Scientist: The target is a methyltransferase domain-containing protein: MVQGTDAAIGSAYDARAAEYVELAGAIEQMDARDAAVIAAWRDATPGRLLDAGCGPGHWTEFLGTGGREARGVDLSAEFIATARTRHPDVPFDLGTFRDLPLDGGSVGGILAWYSLIHTPPADLPEILAEFRRVLAPGGSILIGFFDGEPREPFSHAVAPAYFWSGDALAGLLTDAGFTVVSSETRGREQGEISARPHGSLVARKR

The starting binder is a nanobody: DVQLQASGGGSVQAGGSLRLSCVASQNVFSSGQVGWYRQVPGSQRERVALIEDDDINYAGSVEGRFTISRDNAKNSIYLQMNNLKPEDSAVYYCRALLWKQYWGQGTQVTVSS

Folding the sequences together gives this model.
Amino acid sequence: MVQGTDAAIGSAYDARAAEYVELAGAIEQMDARDAAVIAAWRDATPGRLLDAGCGPGHWTEFLGTGGREARGVDLSAEFIATARTRHPDVPFDLGTFRDLPLDGGSVGGILAWYSLIHTPPADLPEILAEFRRVLAPGGSILIGFFDGEPREPFSHAVAPAYFWSGDALAGLLTDAGFTVVSSETRGREQGEISARPHGSLVARKR
Amino acid sequence: DVQLQASGGGSVQAGGSLRLSCVASQNVFSSGQVGWYRQVPGSQRERVALIEDDDINYAGSVEGRFTISRDNAKNSIYLQMNNLKPEDSAVYYCRALLWKQYWGQGTQVTVSS
């Protein structure tokens, strides 16, 4: 069952989808440092790759470079429609992180790039458990997030969101059965889409 | 590995009908994107009919004449082609898009005037 928060977030993104796609819907609009991090992770991660919270699909297509098996999932119907139009050879599903339409152990890696920011902190363990279920043994996850005071809410342009830190996420990931491999942060430069500091974290299924 | 086997092509006079079949070696048609494409020599493959979620989409040139269907118990999709025209002559390919693209080997349809 889709929770009321998921439905509200999906509706908020559906209402703003065209605007969001124009502003942030292509690889060329993304920071080169983020592309480098995701590329390095993709290249080091064997097996199938899931883009969890794929939006208009640009990272899903990026993960599929060189014939890699990759697919995206997003709870916004408008984003999925856009993704399929823009990337007709890349597979996308409408779905929720609380119950992925995937068999246990079937995925080598999950990219969750700014896609957990709207999840209430109390619900994140449920999502991490579902991510762990679908990951193969030793499977990897890469998370991108807004670096700040963990669990602190803020008014995001689309819907309420939350800050995290590498340490706080590492705690949740460890409790969920992951081992954190790396964690990085950076401040923002003038001209970037967001003024809020960035963090990224890689973990592996224990 | 997934193998898609297309069949049912042949020669027919304008106004005639054909039914194409595509059988998969594994269940790849029950989810994701599935459909039929066609190609004439010298051109790119073009979409003919697509099932995506519960929605069915047809190219404008075949709408009303062609019907795509799916039988998940047989791991199969079909294309019923009615009122065929010479411009429908092409190699027809089935396709599944799950974790990547899977293509059938193609089946030739030739419509004579």

How does it sit, numbering each chain sequentially rather than by an antibody scheme?

Colleague: All structures and outcomes here are computed, not measured, with each effect found by comparing predicted interfaces. The binder's CDR3 loop supplies most of the contact. Its Trp99 lies against target Arg48, Glu69, Ala70, Arg71, Leu102 and Val107, and its Leu97 against target Asp89, Val90 and Pro91. Binder Arg95 forms a salt bridge with target Asp89 and a hydrogen bond to the Pro88 backbone. Binder Lys100 and Gln101 rest on target Glu69 and Asp89, respectively. In CDR2, Glu52 and Asp53 both form salt bridges with target Arg84.

Scientist: With that as the parent, what do the replacements E52Y and L97Y do?

Colleague: The variant comes out far behind in the prediction. Bulky tyrosines replace the contacts with target Arg84 and the Asp89 to Pro91 stretch, and the binder can no longer be placed reliably. Either could be responsible.

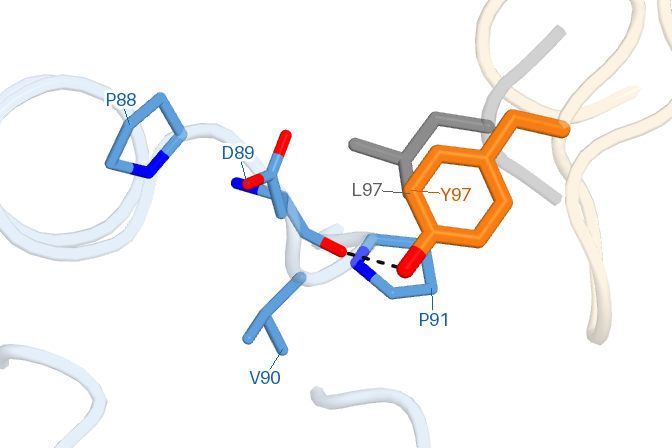
L97Y beside target Pro88 to Pro91, with the old side chain gray, the new one orange and target residues blue. Only one of the repeated predictions is pictured each time, with dashes for its possible hydrogen bonds; the description keeps to bonds found in a majority of the models.

Scientist: And E52Q alone?

Colleague: That is computed to be strongly favorable, and it becomes the parent. Gln52 gives up the salt bridge but still lies against target Arg84, while binder Leu98 gains a backbone hydrogen bond to target Arg71. Perhaps a second acid beside binder Asp53 costs more than its salt bridge returns.

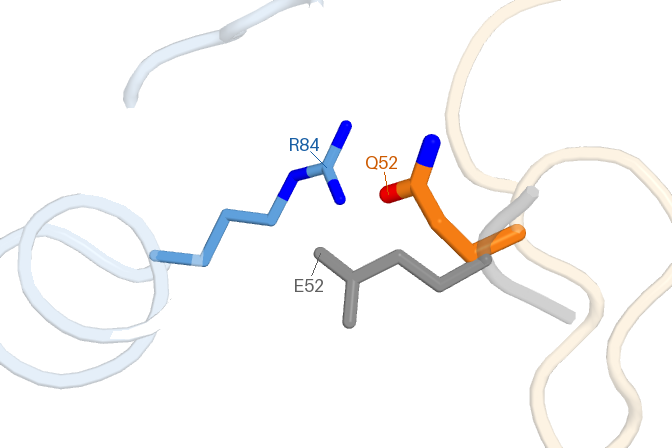
E52Q beside target Arg84.

Scientist: What about R95T with K100R?

Colleague: The predicted effect is strongly negative. Thr95 loses the arginine's bonds to target Pro88 and Asp89, probably being too short to reach. Arg100 only grazes target Glu69, and binder Gln101 no longer rests on Asp89.

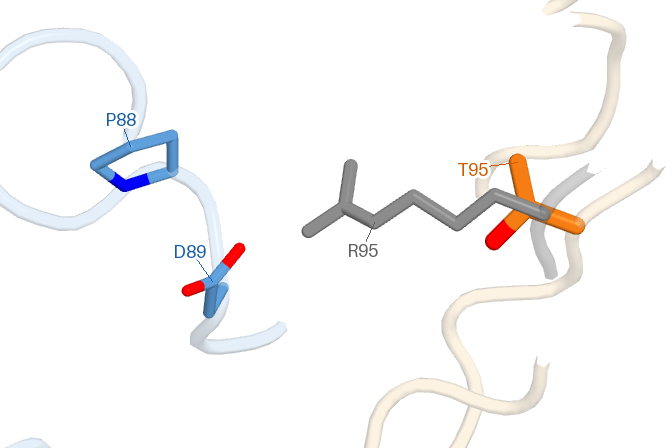
R95T beside target Pro88 and Asp89.

Scientist: How do R95I and Q101H fare?

Colleague: They come out behind in the prediction. His101 keeps the glutamine's hydrogen bond and packing with target Asp89, and binder Gln52 gains hydrogen bonds to target Arg84 and Asp93. But Ile95 makes no lasting contact, so losing the arginine's interactions is the likely cost.

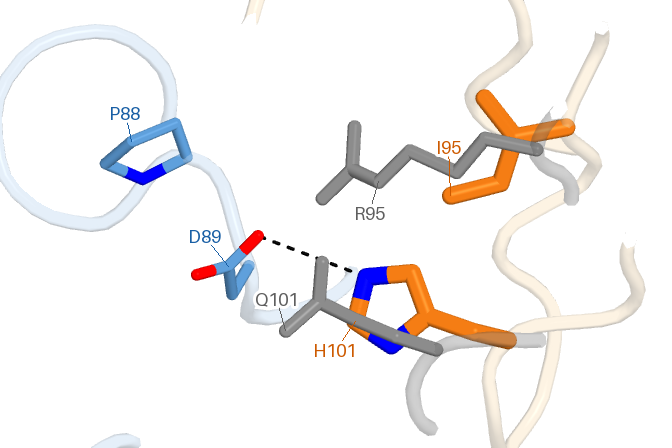
Q101H and R95I beside target Pro88 and Asp89.

Scientist: And Q52E with Q101K?

Colleague: That variant is much less likely to bind, by the model. Lys101 trades a hydrogen bond for a salt bridge with target Asp89, and Glu52 still meets target Arg84, but binder Leu98 loses its bond to target Arg71. Undoing E52Q plausibly explains the drop.

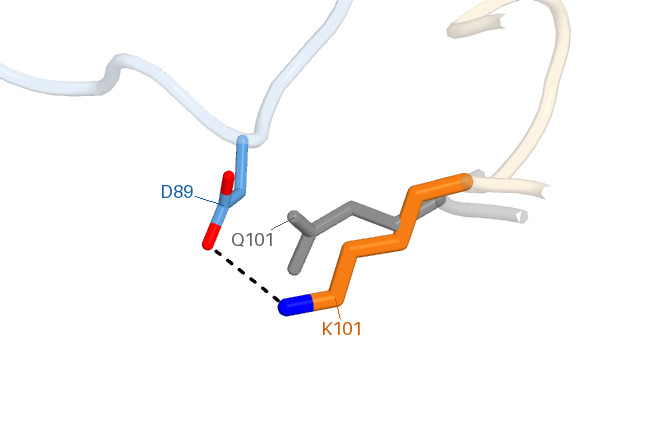
Q101K beside target Asp89.

Scientist: What happens with L97Y and W99R?

Colleague: The pair is computed to be very unfavorable. Leu97 and Trp99 supplied broad packing, and without them the model finds no dependable arrangement. An arginine might also be repelled by target Arg48 and Arg71.

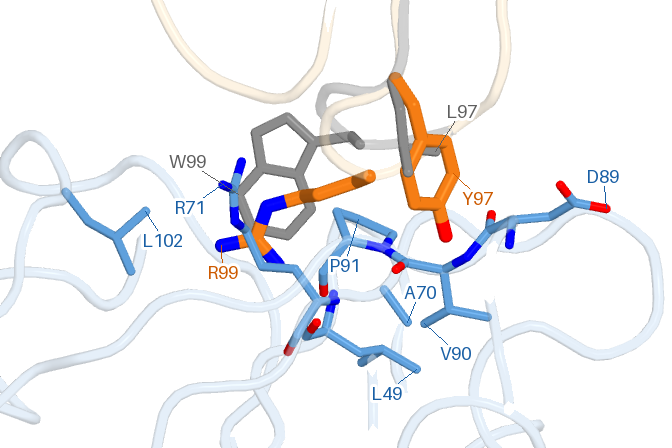
W99R and L97Y laid onto the parent's pose, near target Ala70, Arg71, Pro91 and Leu102.

Scientist: What about G32N with K100R?

Colleague: The predicted effect is positive, and both carry forward. Arg100 forms a salt bridge with target Glu69, where lysine only rested. In CDR1, Asn32 brushes target Arg71, whereas glycine had no regular contact. Binder Gln52 gains a hydrogen bond to target Arg84, while binder Leu98 loses its bond to Arg71. The salt bridge may help, but neither replacement is isolated.

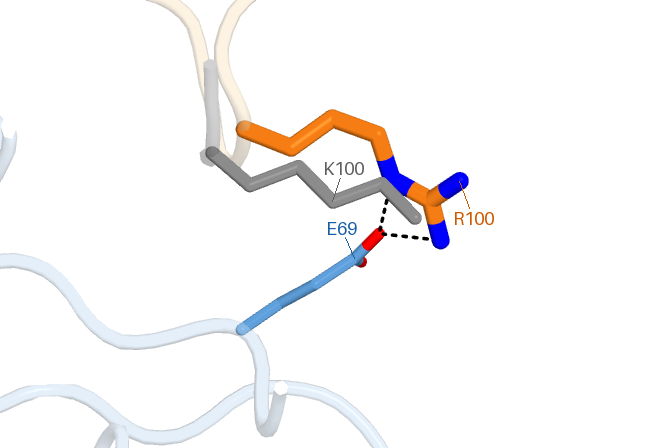
K100R beside target Glu69.

Scientist: And Q52S with L97K?

Colleague: This falls far behind the new parent in the prediction, with no trustworthy placement. Serine may be too short for Gln52's hydrogen bonds to target Arg84 and Asp93, and lysine puts a charge where leucine met target Asp89 and Pro91.

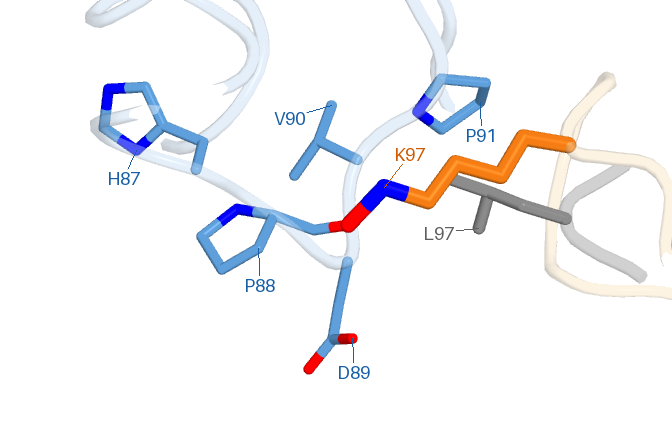
L97K beside target His87 to Pro91.

Scientist: How about Q52D and R100M?

Colleague: Binding becomes much less likely, by the model, and the binder's position is uncertain. Methionine cannot keep the salt bridge to target Glu69, and an acid returns to position 52 in place of the hydrogen-bonding amide. Both could contribute.

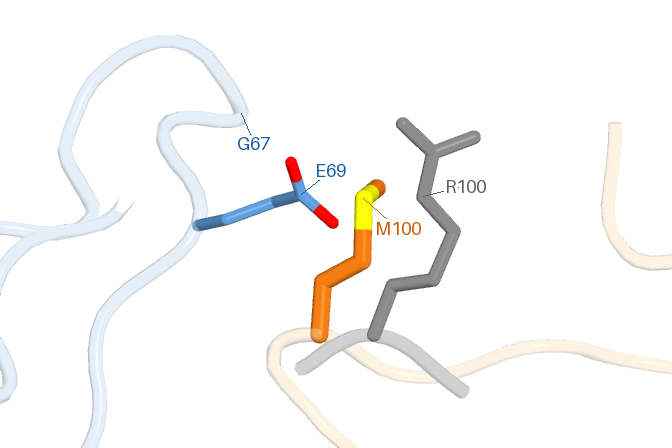
R100M beside target Gly67 and Glu69.

Scientist: What do Q33Y and R95Y do?

Colleague: Their predicted effect is large and negative. Tyr95 only skims target Pro88 and Asp89, which arginine bonded to, and Tyr33 in CDR1 loses glutamine's faint contact with target Arg84 and Pro88. Arg84 gains a salt bridge with binder Asp53 but loses its hydrogen bond with Gln52. Removing Arg95 again looks costly.

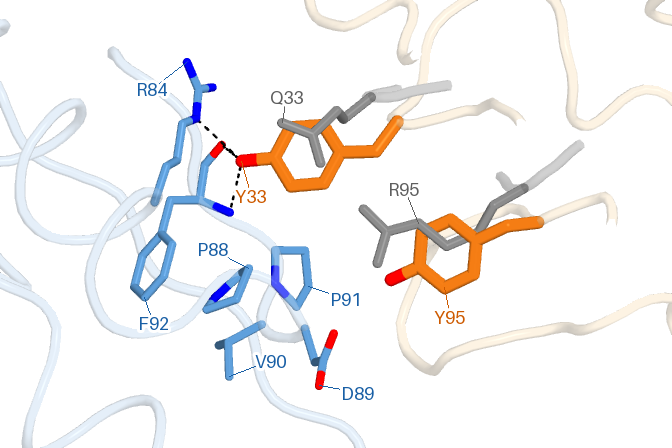
R95Y and Q33Y beside target Arg84 and Pro88 to Phe92.

Scientist: And Q52E with R100K?

Colleague: Restoring those starting residues is computed to be strongly unfavorable. Glu52 loses the hydrogen bonds to target Arg84 and Asp93, and Lys100 meets target Glu69 without a salt bridge. New hydrogen bonds from binder Asn32 to target Asp93, and from binder Gln33 to the target's Phe92 backbone, apparently cannot compensate. Nearby Asp93 may disfavor an acid at 52.

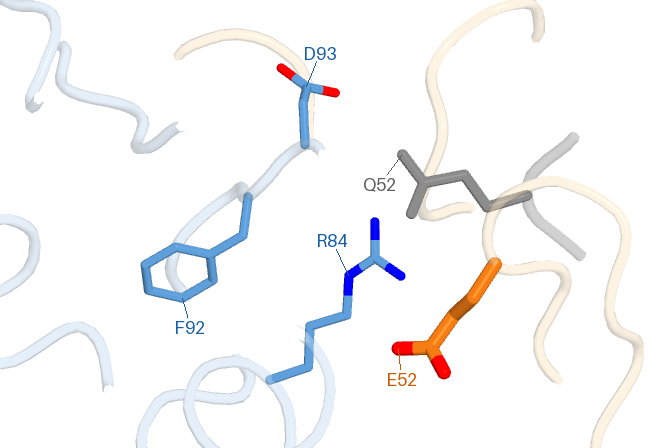
Q52E beside target Arg84, Phe92 and Asp93.

Scientist: What about L98A with Q101P?

Colleague: That variant comes out ahead in the prediction and becomes the parent. Ala98, like leucine, only brushes target Arg71 and Pro91, and Pro101 touches target Asp89 less than glutamine did. Target Arg84 swaps its hydrogen bond with binder Gln52 for a salt bridge with Asp53. These contacts don't clearly explain the gain, though proline might stiffen the loop usefully.

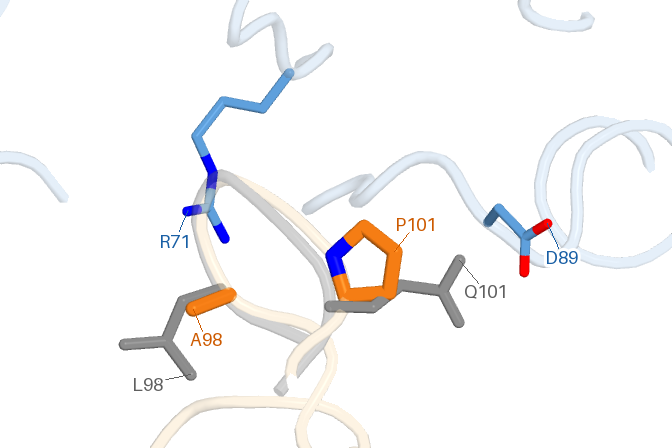
L98A and Q101P beside target Arg71 and Asp89.

Scientist: How do D53E and W99Y fare?

Colleague: They land far behind in the prediction, without a reliable pose. Both are conservative changes, but tyrosine may not cover the target surface that tryptophan did, and the longer glutamate may disturb the salt bridge to target Arg84.

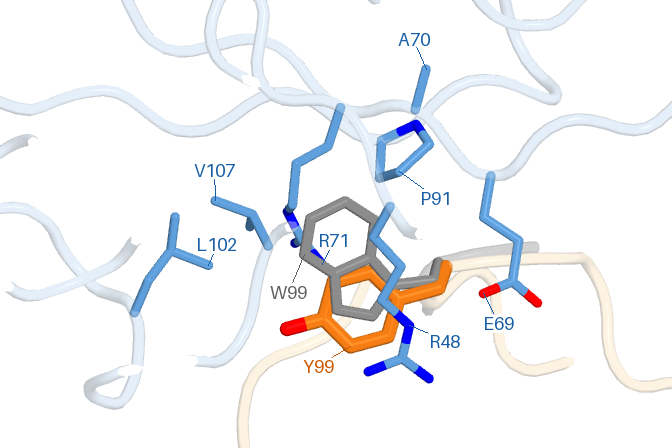
W99Y laid onto the parent's pose, near target Arg48, Glu69, Arg71, Leu102 and Val107.

Scientist: And L97F with W99N?

Colleague: The predicted effect is sharply negative, and no convincing complex emerges. Asparagine lacks tryptophan's broad face, while phenylalanine may fit target Asp89 to Pro91 less well than leucine.

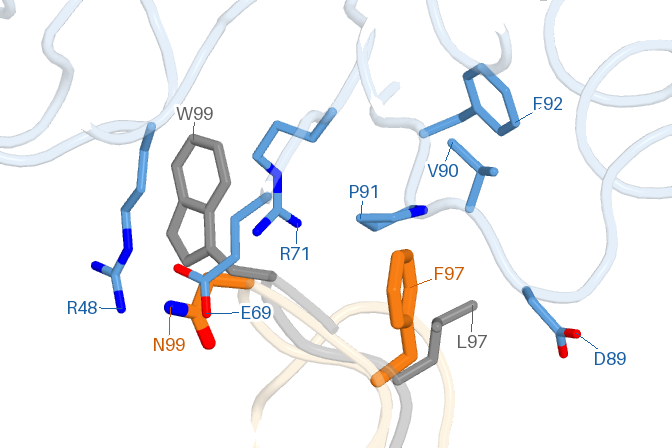
W99N and L97F laid onto the parent's pose, near target Arg48, Glu69, Arg71 and Asp89 to Phe92.

Scientist: What happens with Q33P and Q52K?

Colleague: By the model, this variant is far less likely to bind. Where glutamine lay against target Arg84, Lys52 brings a like charge close, and binder Asp53 loses its salt bridge, which suggests repulsion. Pro33 also drops a light contact with target Pro88, although binder Pro101 settles against target Asp89.

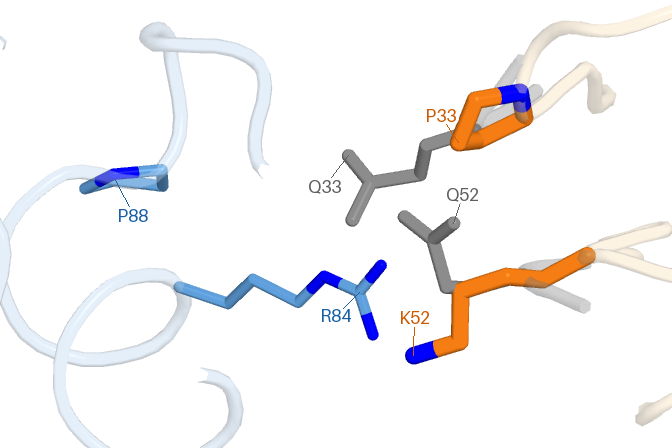
Q52K and Q33P beside target Arg84 and Pro88.

Scientist: What about L97M with P101Y?

Colleague: These are computed to be very unfavorable, leaving the binder's placement unresolved. Flexible methionine may not reproduce leucine's fit along target Asp89 to Pro91, and tyrosine adds bulk where proline hardly met Asp89.

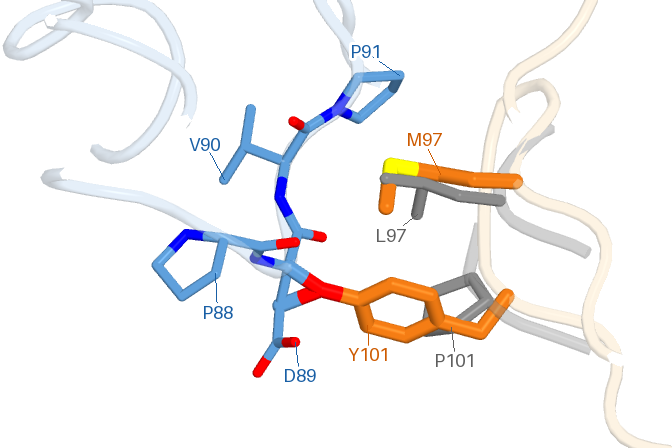
L97M and P101Y beside target Pro88 to Pro91.

Scientist: Which design is best overall?

Colleague: The one carrying G32N, E52Q, L98A, K100R and Q101P. It comes out far ahead of the start in the prediction, with a confidently modelled interface: DVQLQASGGGSVQAGGSLRLSCVASQNVFSSNQVGWYRQVPGSQRERVALIQDDDINYAGSVEGRFTISRDNAKNSIYLQMNNLKPEDSAVYYCRALAWRPYWGQGTQVTVSS

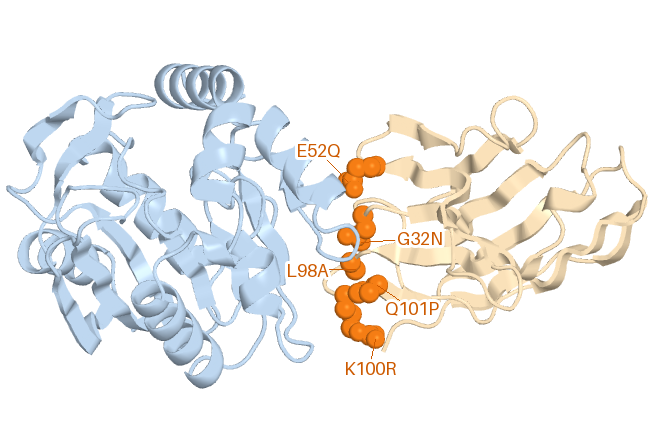
The final complex, with the target pale blue, the binder pale orange and side chains that differ from the start as orange spheres.

Scientist: So what does this target want from a binder?

Colleague: The predictions favor three CDR3 anchors: arginine at 95 for target Asp89 and the Pro88 backbone, leucine at 97 along target Asp89 to Pro91, and tryptophan at 99 across the patch around target Ala70, Arg71, Leu102 and Val107. Facing target Arg84, they favor neutral glutamine at 52 beside aspartate at 53. Binder Asn32 with Arg100, and Ala98 with Pro101, are favored as pairs.

They argue against either charge at 52 and against replacing the anchors. Every variant that changes Leu97 or Trp99 loses a reliable pose. Only E52Q is made alone, however, so the other preferences are inferred from paired replacements.